# Nanobody replacements against a DUF4031 domain-containing protein

The target is a DUF4031 domain-containing protein from Pseudomonadota.

Target sequence: MSVYVDSANIPFRNTLMCHMVADSEEELHAMATSLGMERRWHQKPGTHHSHYDIPIAKKAAALRLGAIEVSRRQLALFLRQRRKALSLDAS

Starting nanobody, numbered sequentially along the chain: QVQLQESGGGLVQAGGSLRLSCAASGRTEDLGKVGWFRQAPGKEREFVAAVVIIIGLTYNADSVKGRFTISRDNAKNTVSLQMNSLKPEDTAVYYCAARSATSRGAGYYDYWGQGTQVTVSS

Predicted structure:
């Protein structure tokens, strides 16, 4: 419910990847662990763009675990709001 | 910094409907999510429904799917919960809660309303 996967199909080796973000890094890592992703694959830690790239083969498992599929545009809006909110908290 | 005020609670017969509203005021541009929770006497507080503010995505707990609809009114800075086909087990205090876009805890909501009572008689 607090984890989002987008509809990207980004080629990587012999697979396609999509992005996974969450309301918090704690929730992001909990889902990643449940999907068998390694922590070292965490991208951009501590920033508004904190995420994992996940194989789309794992998307179905993420959705069964309560992740919500969003469009690439929706993900971009989500991250833009997070960037703005982090700027306001810093002031 | 954010204040939440619920309204619309009351007494209704089983099978009836109610519409709850949550008005948000203060520094609301930081909110990532607004949701509804409920707590019946002697039970733990449980999730009901939420809306992801910037994208308008909504989702419900399984126990209320098909009966409750959360919606957002951008112009009035309010979030509403339409409750249809009410059952006696829906009787609870309903709380509006809001989560900052930067909240760090899993499932954590930063701001809470005082609650509004919903009573469904059989």
């Amino acid at each position: 419910m607090s984890v989002y996967v987008d509809s990207a199909n980004i080629p990587f080796r012999n697979t396609l990847m999509c992005h996974m973000v969450a309301d918090s890094e704690e929730e992001l890592h909990a889902m990643a662990t449940s999907l068998g992703m390694e922590r070292r694959w965490h991208q951009k830690p501590g920033t508004h763009h904190s995420h994992y790239d996940i194989p789309i083969a794992k998307k179905a498992a993420a959705l069964r675990l309560g992740a919500i599929e969003v469009s690439r545009r929706q993900l971009a809006l989500f991250l833009r709001q997070r960037r703005k909110a982090l700027s306001l908290d810093a002031s | 910094q954010v204040q939440l005020q619920e309204s619309g609670g009351g007494l209704v017969q089983a099978g009836g409907s109610l519409r709850l509203s949550c008005a948000a005021s203060g520094r609301t541009e930081d909110l990532g999510k607004v949701g509804w929770f409920r707590q019946a006497p002697g039970k733990e507080r449980e999730f009901v429904a939420a809306v992801v503010i910037i994208i308008g995505l909504t989702y419900n707990a399984d126990s209320v799917k098909g009966r409750f609809t959360i919606s957002r009114d951008n112009a009035k800075n309010t979030v509403s919960l339409q409750m249809n086909s009410l059952k006696p087990e829906d009787t609870a205090v309903y709380y509006c809660a809001a989560r900052s876009a930067t909240s760090r805890g899993a499932g954590y909501y930063d701001y809470w309303g005082q609650g509004t009572q919903v009573t469904v008689s059989s």

All structures and binding effects described here come from computation rather than experiment.

## Arg27Asn and Arg99Thr

Together, Arg27Asn and Arg99Thr likely disfavor complex formation strongly relative to the starting nanobody, which remains the reference. Arg27 in CDR1 only grazes target Leu88, whereas Arg99 in CDR3 forms salt bridges with target Asp23 and Glu27. The candidate cannot be placed reliably on the target. Losing the charge at position 99 is a plausible cause, but the replacements are not separated here.

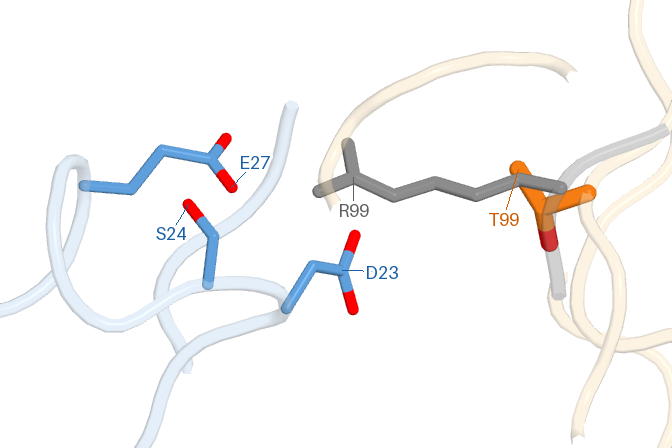
Arg99Thr near target Asp23, Ser24 and Glu27, with the old side chain in gray, the new one in orange and target residues in blue. In every panel, a dashed line is a polar contact in that particular model; some don't hold up in repeat predictions, and the text doesn't count them.

## Gly107Asn

The Gly107Asn variant is predicted to keep the affinity of the reference. This CDR3 position hydrogen-bonds to target Glu27 through its backbone, which asparagine does as well as glycine. Binder Lys33 also gains a hydrogen bond to target Ser2, without evident benefit, and Gly107 is retained.

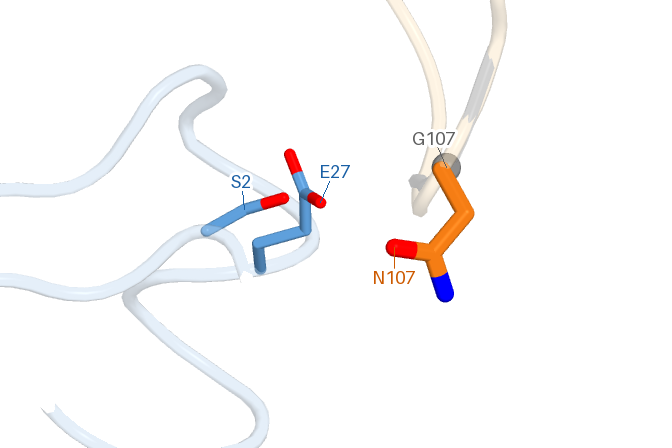
Gly107Asn with target Ser2 and Glu27.

## Val52Phe and Thr102Ser

Our model suggests that combining Val52Phe and Thr102Ser greatly hinders recognition of the target. Val52 in CDR2 rests against target Tyr4, while Thr102 in CDR3 contacts helical Ala85 and Leu86 and hydrogen-bonds to Asp89. No dependable binding mode emerges. Phenylalanine may crowd the Tyr4 site and serine lacks threonine's methyl group, so either could contribute. Neither is kept.

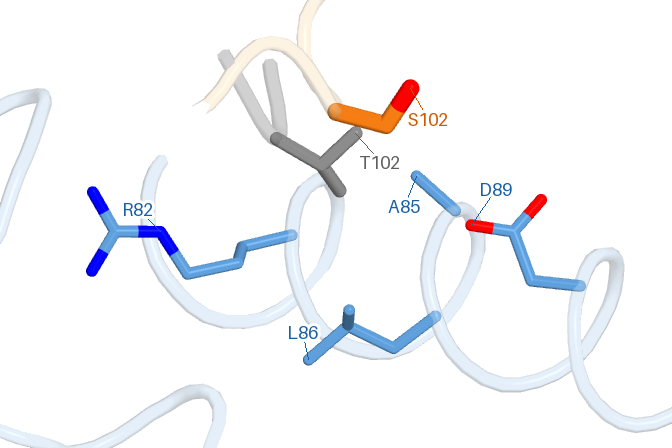
Thr102Ser beside target Arg82, Ala85, Leu86 and Asp89.

## Arg27Phe

The likely effect of Arg27Phe is that binding gets neither stronger nor weaker. The aromatic ring makes a nonpolar contact with target Leu88, which arginine scarcely reaches, and binder Asp30 settles against target Ala85. These additions apparently contribute little, and the reference stands.

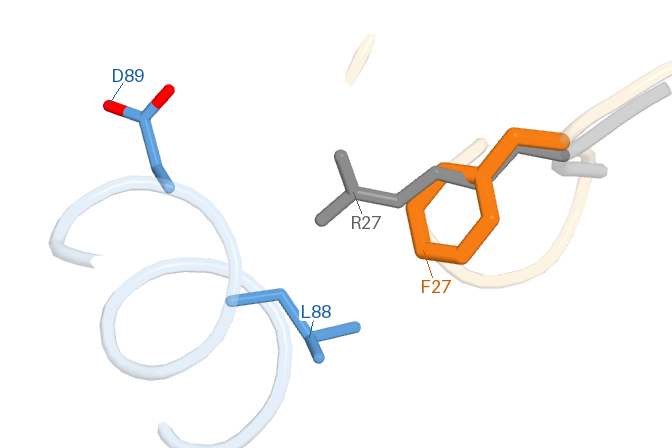
Arg27Phe near target Leu88 and Asp89.

## Glu29Asp

The modelled interaction between the target and the Glu29Asp variant is essentially unaffected. Glu29 in CDR1 only brushes target Gln81, and aspartate similarly skims Gln81 and Leu88. The charge is conserved and there is little contact to lose. Glu29 stays.

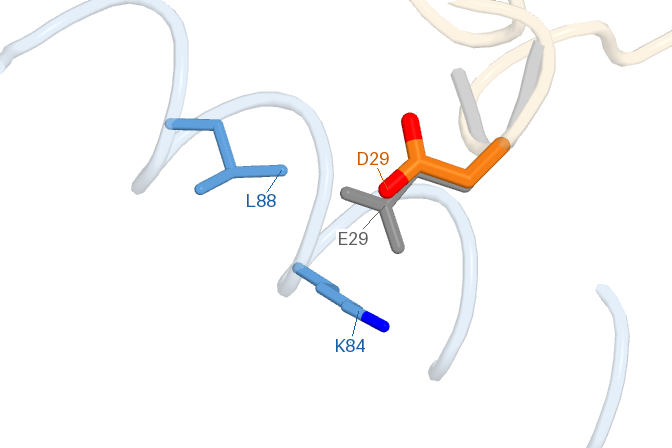
Glu29Asp with target Lys84 and Leu88.

## Gly32Arg and Gly107Ser

In terms of predicted binding, the variant with Gly32Arg and Gly107Ser is impaired. Gly32 in CDR1 has minimal contact with target Gln81. Arginine forms a salt bridge with target Asp23, contacts Phe78 and hydrogen-bonds to Gln81, but also approaches the like-charged Arg82. Ser107 loses the backbone bond to target Glu27.

Elsewhere, binder Lys33 and Arg104 gain polar links to target Ser2 and Asp89, respectively, while binder Val52, Ile54 and Thr102 lose contact with target Tyr4, Leu77 and Leu86. The new polar interactions seem not to repay the disturbed packing. Responsibility cannot be assigned to one replacement, and both are dropped.

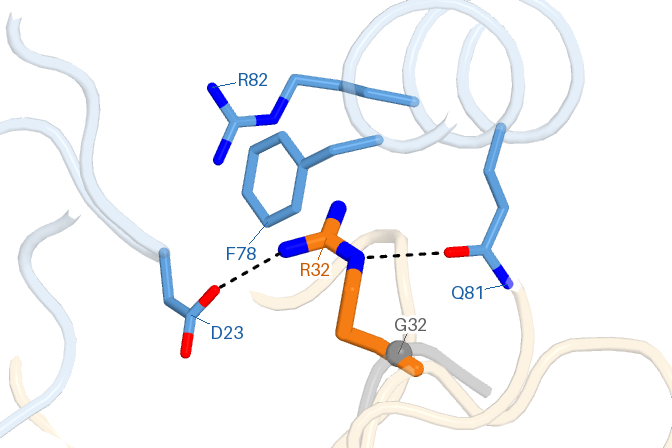
Gly32Arg among target Asp23, Phe78, Gln81 and Arg82.

## Arg99Tyr

Arg99Tyr likely disfavors complex formation by a wide margin. Tyrosine is bulky and neutral, so it cannot reproduce arginine's salt bridges with target Asp23 and Glu27, and no trustworthy complex is obtained. This single replacement points to position 99 as an anchor, and arginine is retained.

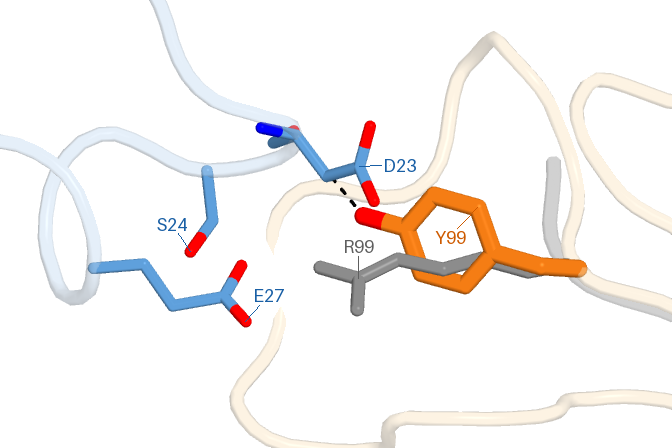
Arg99Tyr near target Asp23, Ser24 and Glu27.

## Thr102Lys

The Thr102Lys variant is expected to match the affinity of the reference. Lysine gives up threonine's contacts with target Ala85 and Leu86, but lies against Asp89 and forms a salt bridge in place of the hydrogen bond. Binder Lys33 also reaches target Ser2. Charge pairing appears to offset the lost packing, and Thr102 stays.

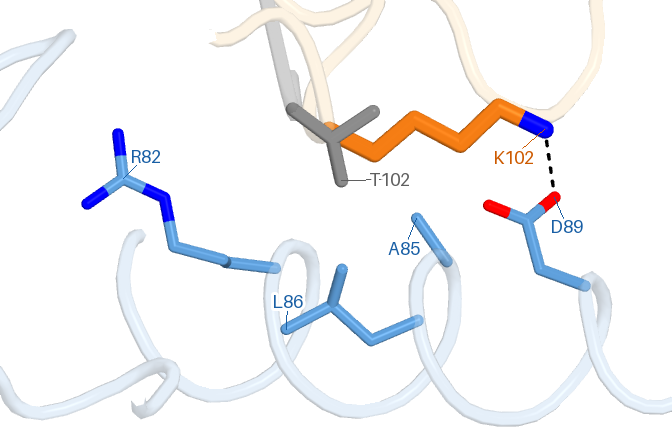
Thr102Lys beside target Arg82, Ala85, Leu86 and Asp89.

## Val52Ala

Our model suggests that Val52Ala hinders recognition of the target. Alanine lacks the branched side chain that meets Tyr4 on a target strand, and the candidate's position on the target becomes uncertain. Valine probably fills a space that a lone methyl group cannot, and it is kept.

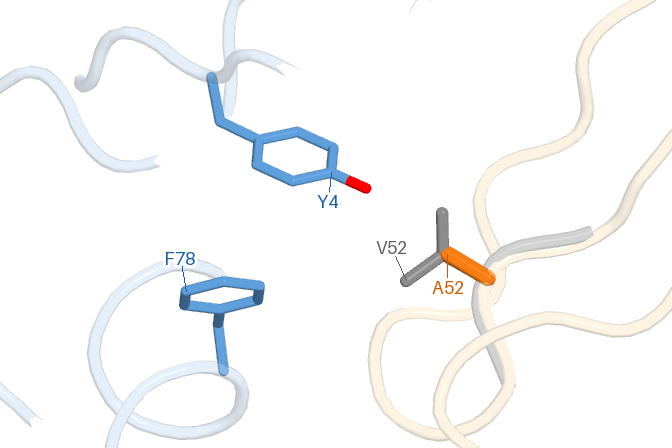
Val52Ala with target Tyr4 and Phe78.

## Lys33Arg

The likely effect of Lys33Arg is that binding gets weaker. Lys33 in CDR1 hydrogen-bonds to target Tyr4 and forms a salt bridge with Asp23. Arginine preserves the charge, yet yields no reliable binding mode. Its broad guanidinium group may fit poorly where lysine's compact amino group serves both partners. Lysine remains.

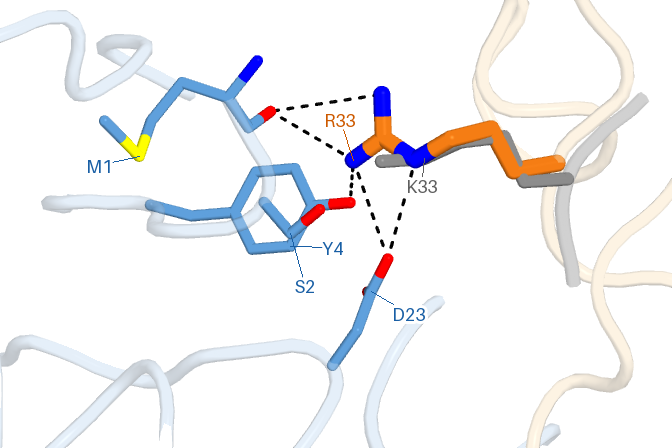
Lys33Arg near target Met1, Ser2, Tyr4 and Asp23.

## Ile54Ser

The computed interaction between the target and the Ile54Ser variant benefits, and this candidate becomes the reference. Ile54 in CDR2 contacts Leu77 and Gln81 on a target helix. Serine keeps only the Gln81 contact, while binder Asp30 comes to rest against target Ala85. A smaller, polar residue may let the loops seat more comfortably, although the contacts alone do not explain the gain.

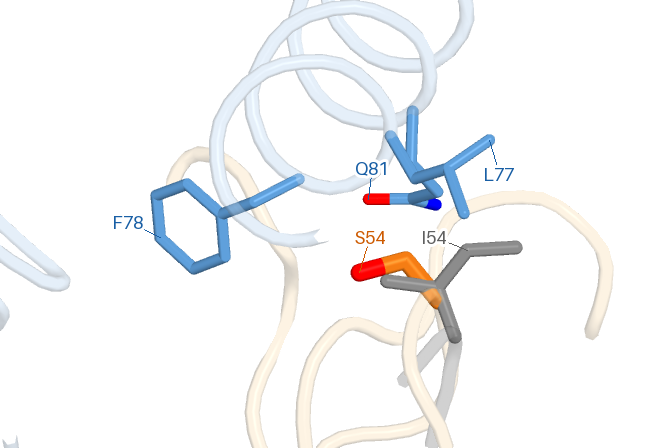
Ile54Ser beside target Leu77, Phe78 and Gln81.

## Ser54Leu and Leu57Met

For predicted binding, the variant with Ser54Leu and Leu57Met is severely impaired relative to the Ser54 reference. Leu54 restores the contact with target Leu77. Also in CDR2, Leu57 spans target Tyr4 and Ile68, whereas methionine retains only Ile68. Binder Glu29 loses target Leu88, and binder Asp30 withdraws from target Ala85 and Asp89. Renewed bulk at 54 and poorer packing at 57 could both matter, and neither replacement is adopted.

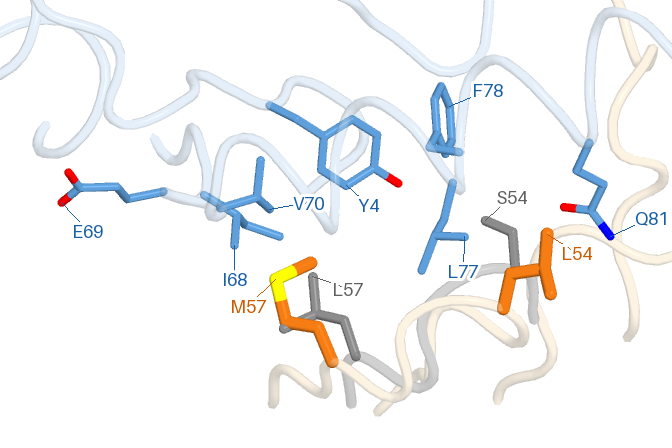
Leu57Met and Ser54Leu with target Tyr4, Ile68, Val70, Leu77, Phe78 and Gln81.

## Leu57Asn

Leu57Asn likely disfavors complex formation substantially. Asparagine is close to leucine in size but presents a polar amide to the hydrophobic strand surface of target Tyr4 and Ile68. The complex cannot be modelled with confidence. This patch appears to need a well-fitting nonpolar partner, and Leu57 is retained.

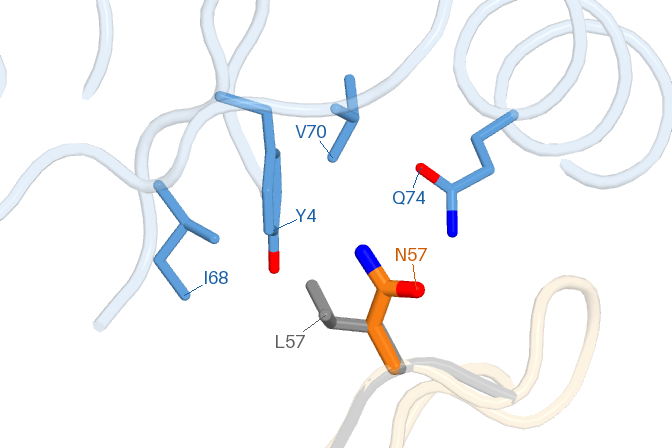
Leu57Asn, laid onto the earlier design's pose, near target Tyr4, Ile68, Val70 and Gln74.

## Arg99Met

The Arg99Met variant is predicted to lose much of its affinity for the target. Methionine still lies against target Asp23, but the salt bridges with Asp23 and Glu27 vanish. Binder Lys33 and Tyr59 also release target Met1, with Lys33 bonding to Ser2 instead. A long side chain is apparently insufficient without positive charge, consistent with the threonine and tyrosine candidates. Arg99 stays.

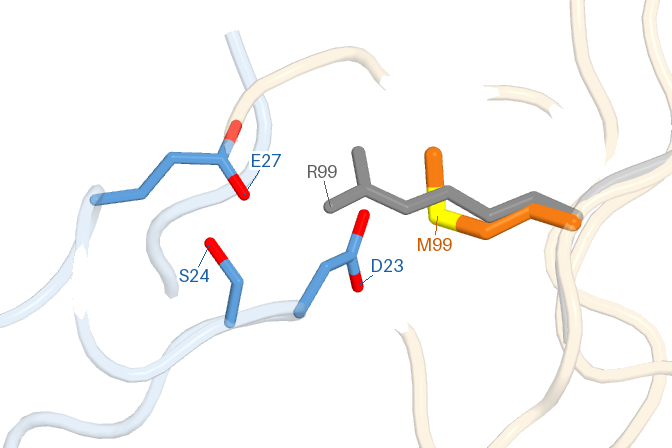
Arg99Met near target Asp23, Ser24 and Glu27.

## Asp30Arg

Our model suggests that Asp30Arg enhances recognition of the target. Asp30 in CDR1 touches target Ala85 but sits close to the negatively charged Asp89. Arginine gives up the Ala85 contact and forms a salt bridge with Asp89. Turning repulsion into attraction probably accounts for the gain, and the candidate, carrying Ser54 and Arg30, becomes the reference.

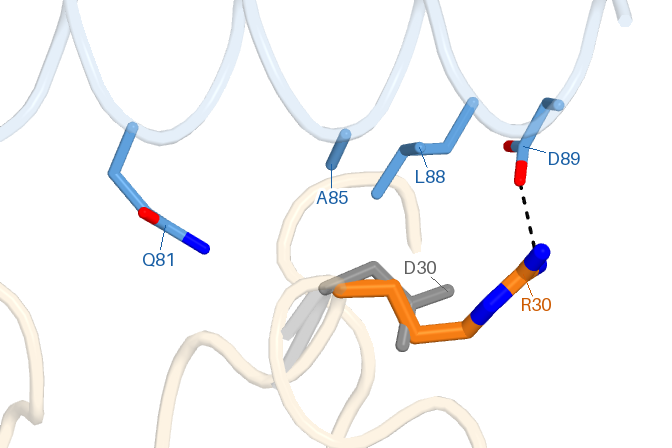
Asp30Arg beside target Gln81, Ala85, Leu88 and Asp89.

## Glu29Leu

The likely effect of Glu29Leu is little change in binding strength. In the current reference, Glu29 contacts target Lys84 and Leu88 and hydrogen-bonds to Gln81 through its backbone. Leucine keeps only the backbone bond, suggesting that the side chain matters little here. The replacement is not carried forward.

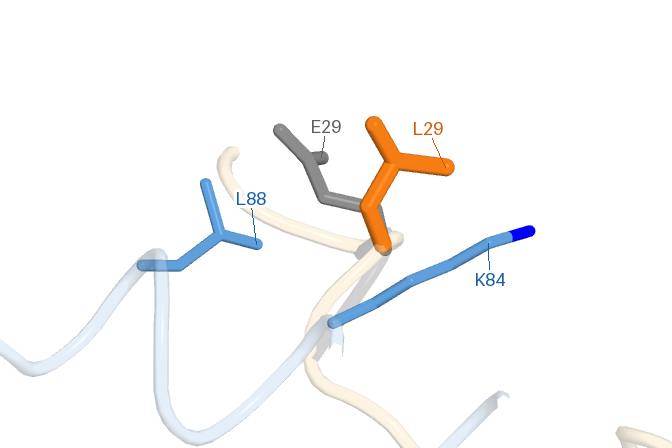
Glu29Leu with target Lys84 and Leu88.

## Arg104Leu

The predicted interaction between the target and the Arg104Leu variant is largely unaffected. Arg104 in CDR3 lies at the fringe of target Ser24 and Glu26, and leucine is similarly peripheral, also skimming Glu25. Binder Glu29 loses its backbone bond to target Gln81 at no clear cost. The reference keeps Arg104.

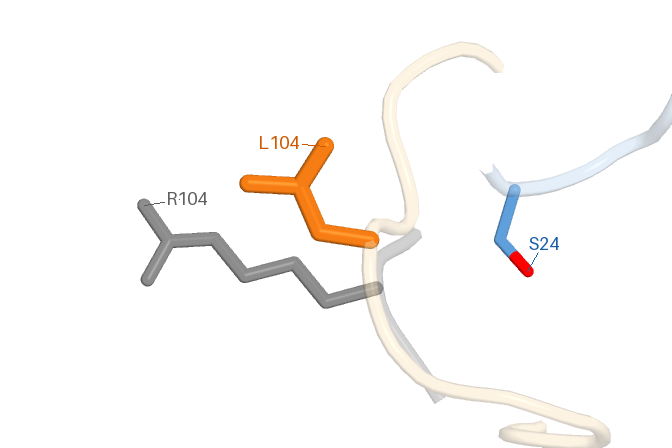
Arg104Leu near target Ser24.

## Leu31Ile and Gly105Arg

In modelled binding, the variant with Leu31Ile and Gly105Arg is improved, and it becomes the reference. Ile31 in CDR1 preserves leucine's backbone hydrogen bond to target Gln81. Arg105 in CDR3, like glycine, only skirts target Ser24, Glu26 and Glu27, and binder Ala106 loses its packing against Glu26. Added positive charge near this acidic surface may help, but the contacts do not explain the gain and neither replacement is tested alone.

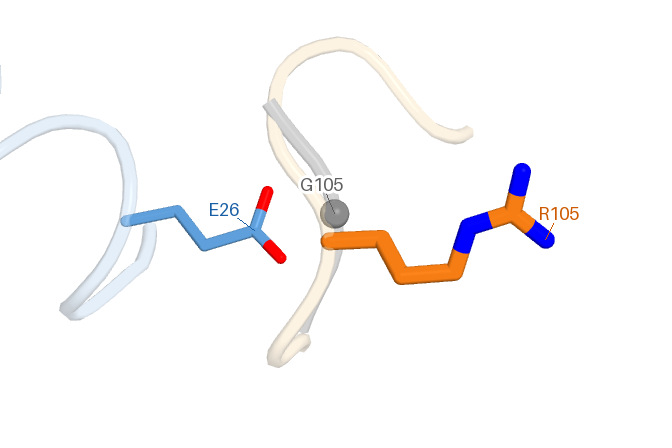
Gly105Arg near target Glu26.

## Gly32Lys and Arg104Leu

Together, Gly32Lys and Arg104Leu likely disfavor complex formation markedly, and neither is kept. Where glycine makes almost no contact, Lys32 forms a salt bridge and a hydrogen bond with target Asp23 and touches Phe78, but approaches the positive Arg82. Leu104 remains peripheral. Binder Ala106 regains its packing against target Glu26, while binder Ala101 loses its backbone bond to target Arg82.

Arg104Leu alone is neutral in the preceding reference, making Lys32 the likelier cause. As with Arg32, crowding and repulsion from target Arg82 may outweigh the new salt bridge.

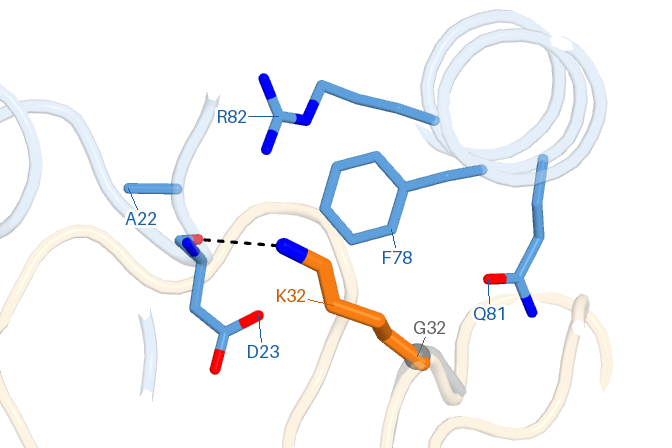
Gly32Lys among target Ala22, Asp23, Phe78, Gln81 and Arg82.

## The final design

The best design carries Asp30Arg, Leu31Ile, Ile54Ser and Gly105Arg. It is predicted to bind far better than the starting nanobody, with a confidently modelled interface.

Final sequence: QVQLQESGGGLVQAGGSLRLSCAASGRTERIGKVGWFRQAPGKEREFVAAVVISIGLTYNADSVKGRFTISRDNAKNTVSLQMNSLKPEDTAVYYCAARSATSRRAGYYDYWGQGTQVTVSS

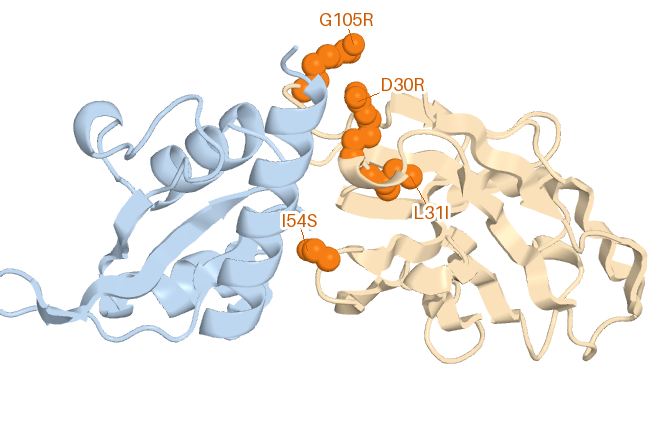
The whole final complex, with the target in pale blue, the binder in pale orange and side chains that differ from the start as orange spheres.

## What the predictions favor

The predictions favor positive charge placed precisely against the target's acidic residues. Binder Arg99 bridges Asp23 and Glu27, and every candidate lacking it fares much worse. Binder Lys33 links Asp23 with Tyr4 and the Met1 backbone, a role in which arginine performs less well. Target Asp89 suits arginine better than aspartate at binder position 30, and accepts either threonine or lysine at 102.

The target's nonpolar surface favors well-fitted aliphatic side chains: binder Val52 against Tyr4 and Phe78, and binder Leu57 against Tyr4 and Ile68. Beside target Gln81, small, polar serine is preferred to isoleucine at binder position 54. The backbones of binder residues 31, 101, 106 and 107 add hydrogen bonds to target Gln81, Arg82, Glu26 and Glu27, respectively, while binder Ile55 contacts target Gln74 and binder Tyr59 holds target Met1. Binder positions 27, 29 and 104 tolerate the single replacements tested.

The changes to avoid in the binder are removing the charge at 99, shrinking Val52, making 57 polar and, probably, replacing Gly32 with a long cationic side chain beside target Arg82. Extra contacts alone do not ensure stronger predicted binding, particularly when they displace existing ones.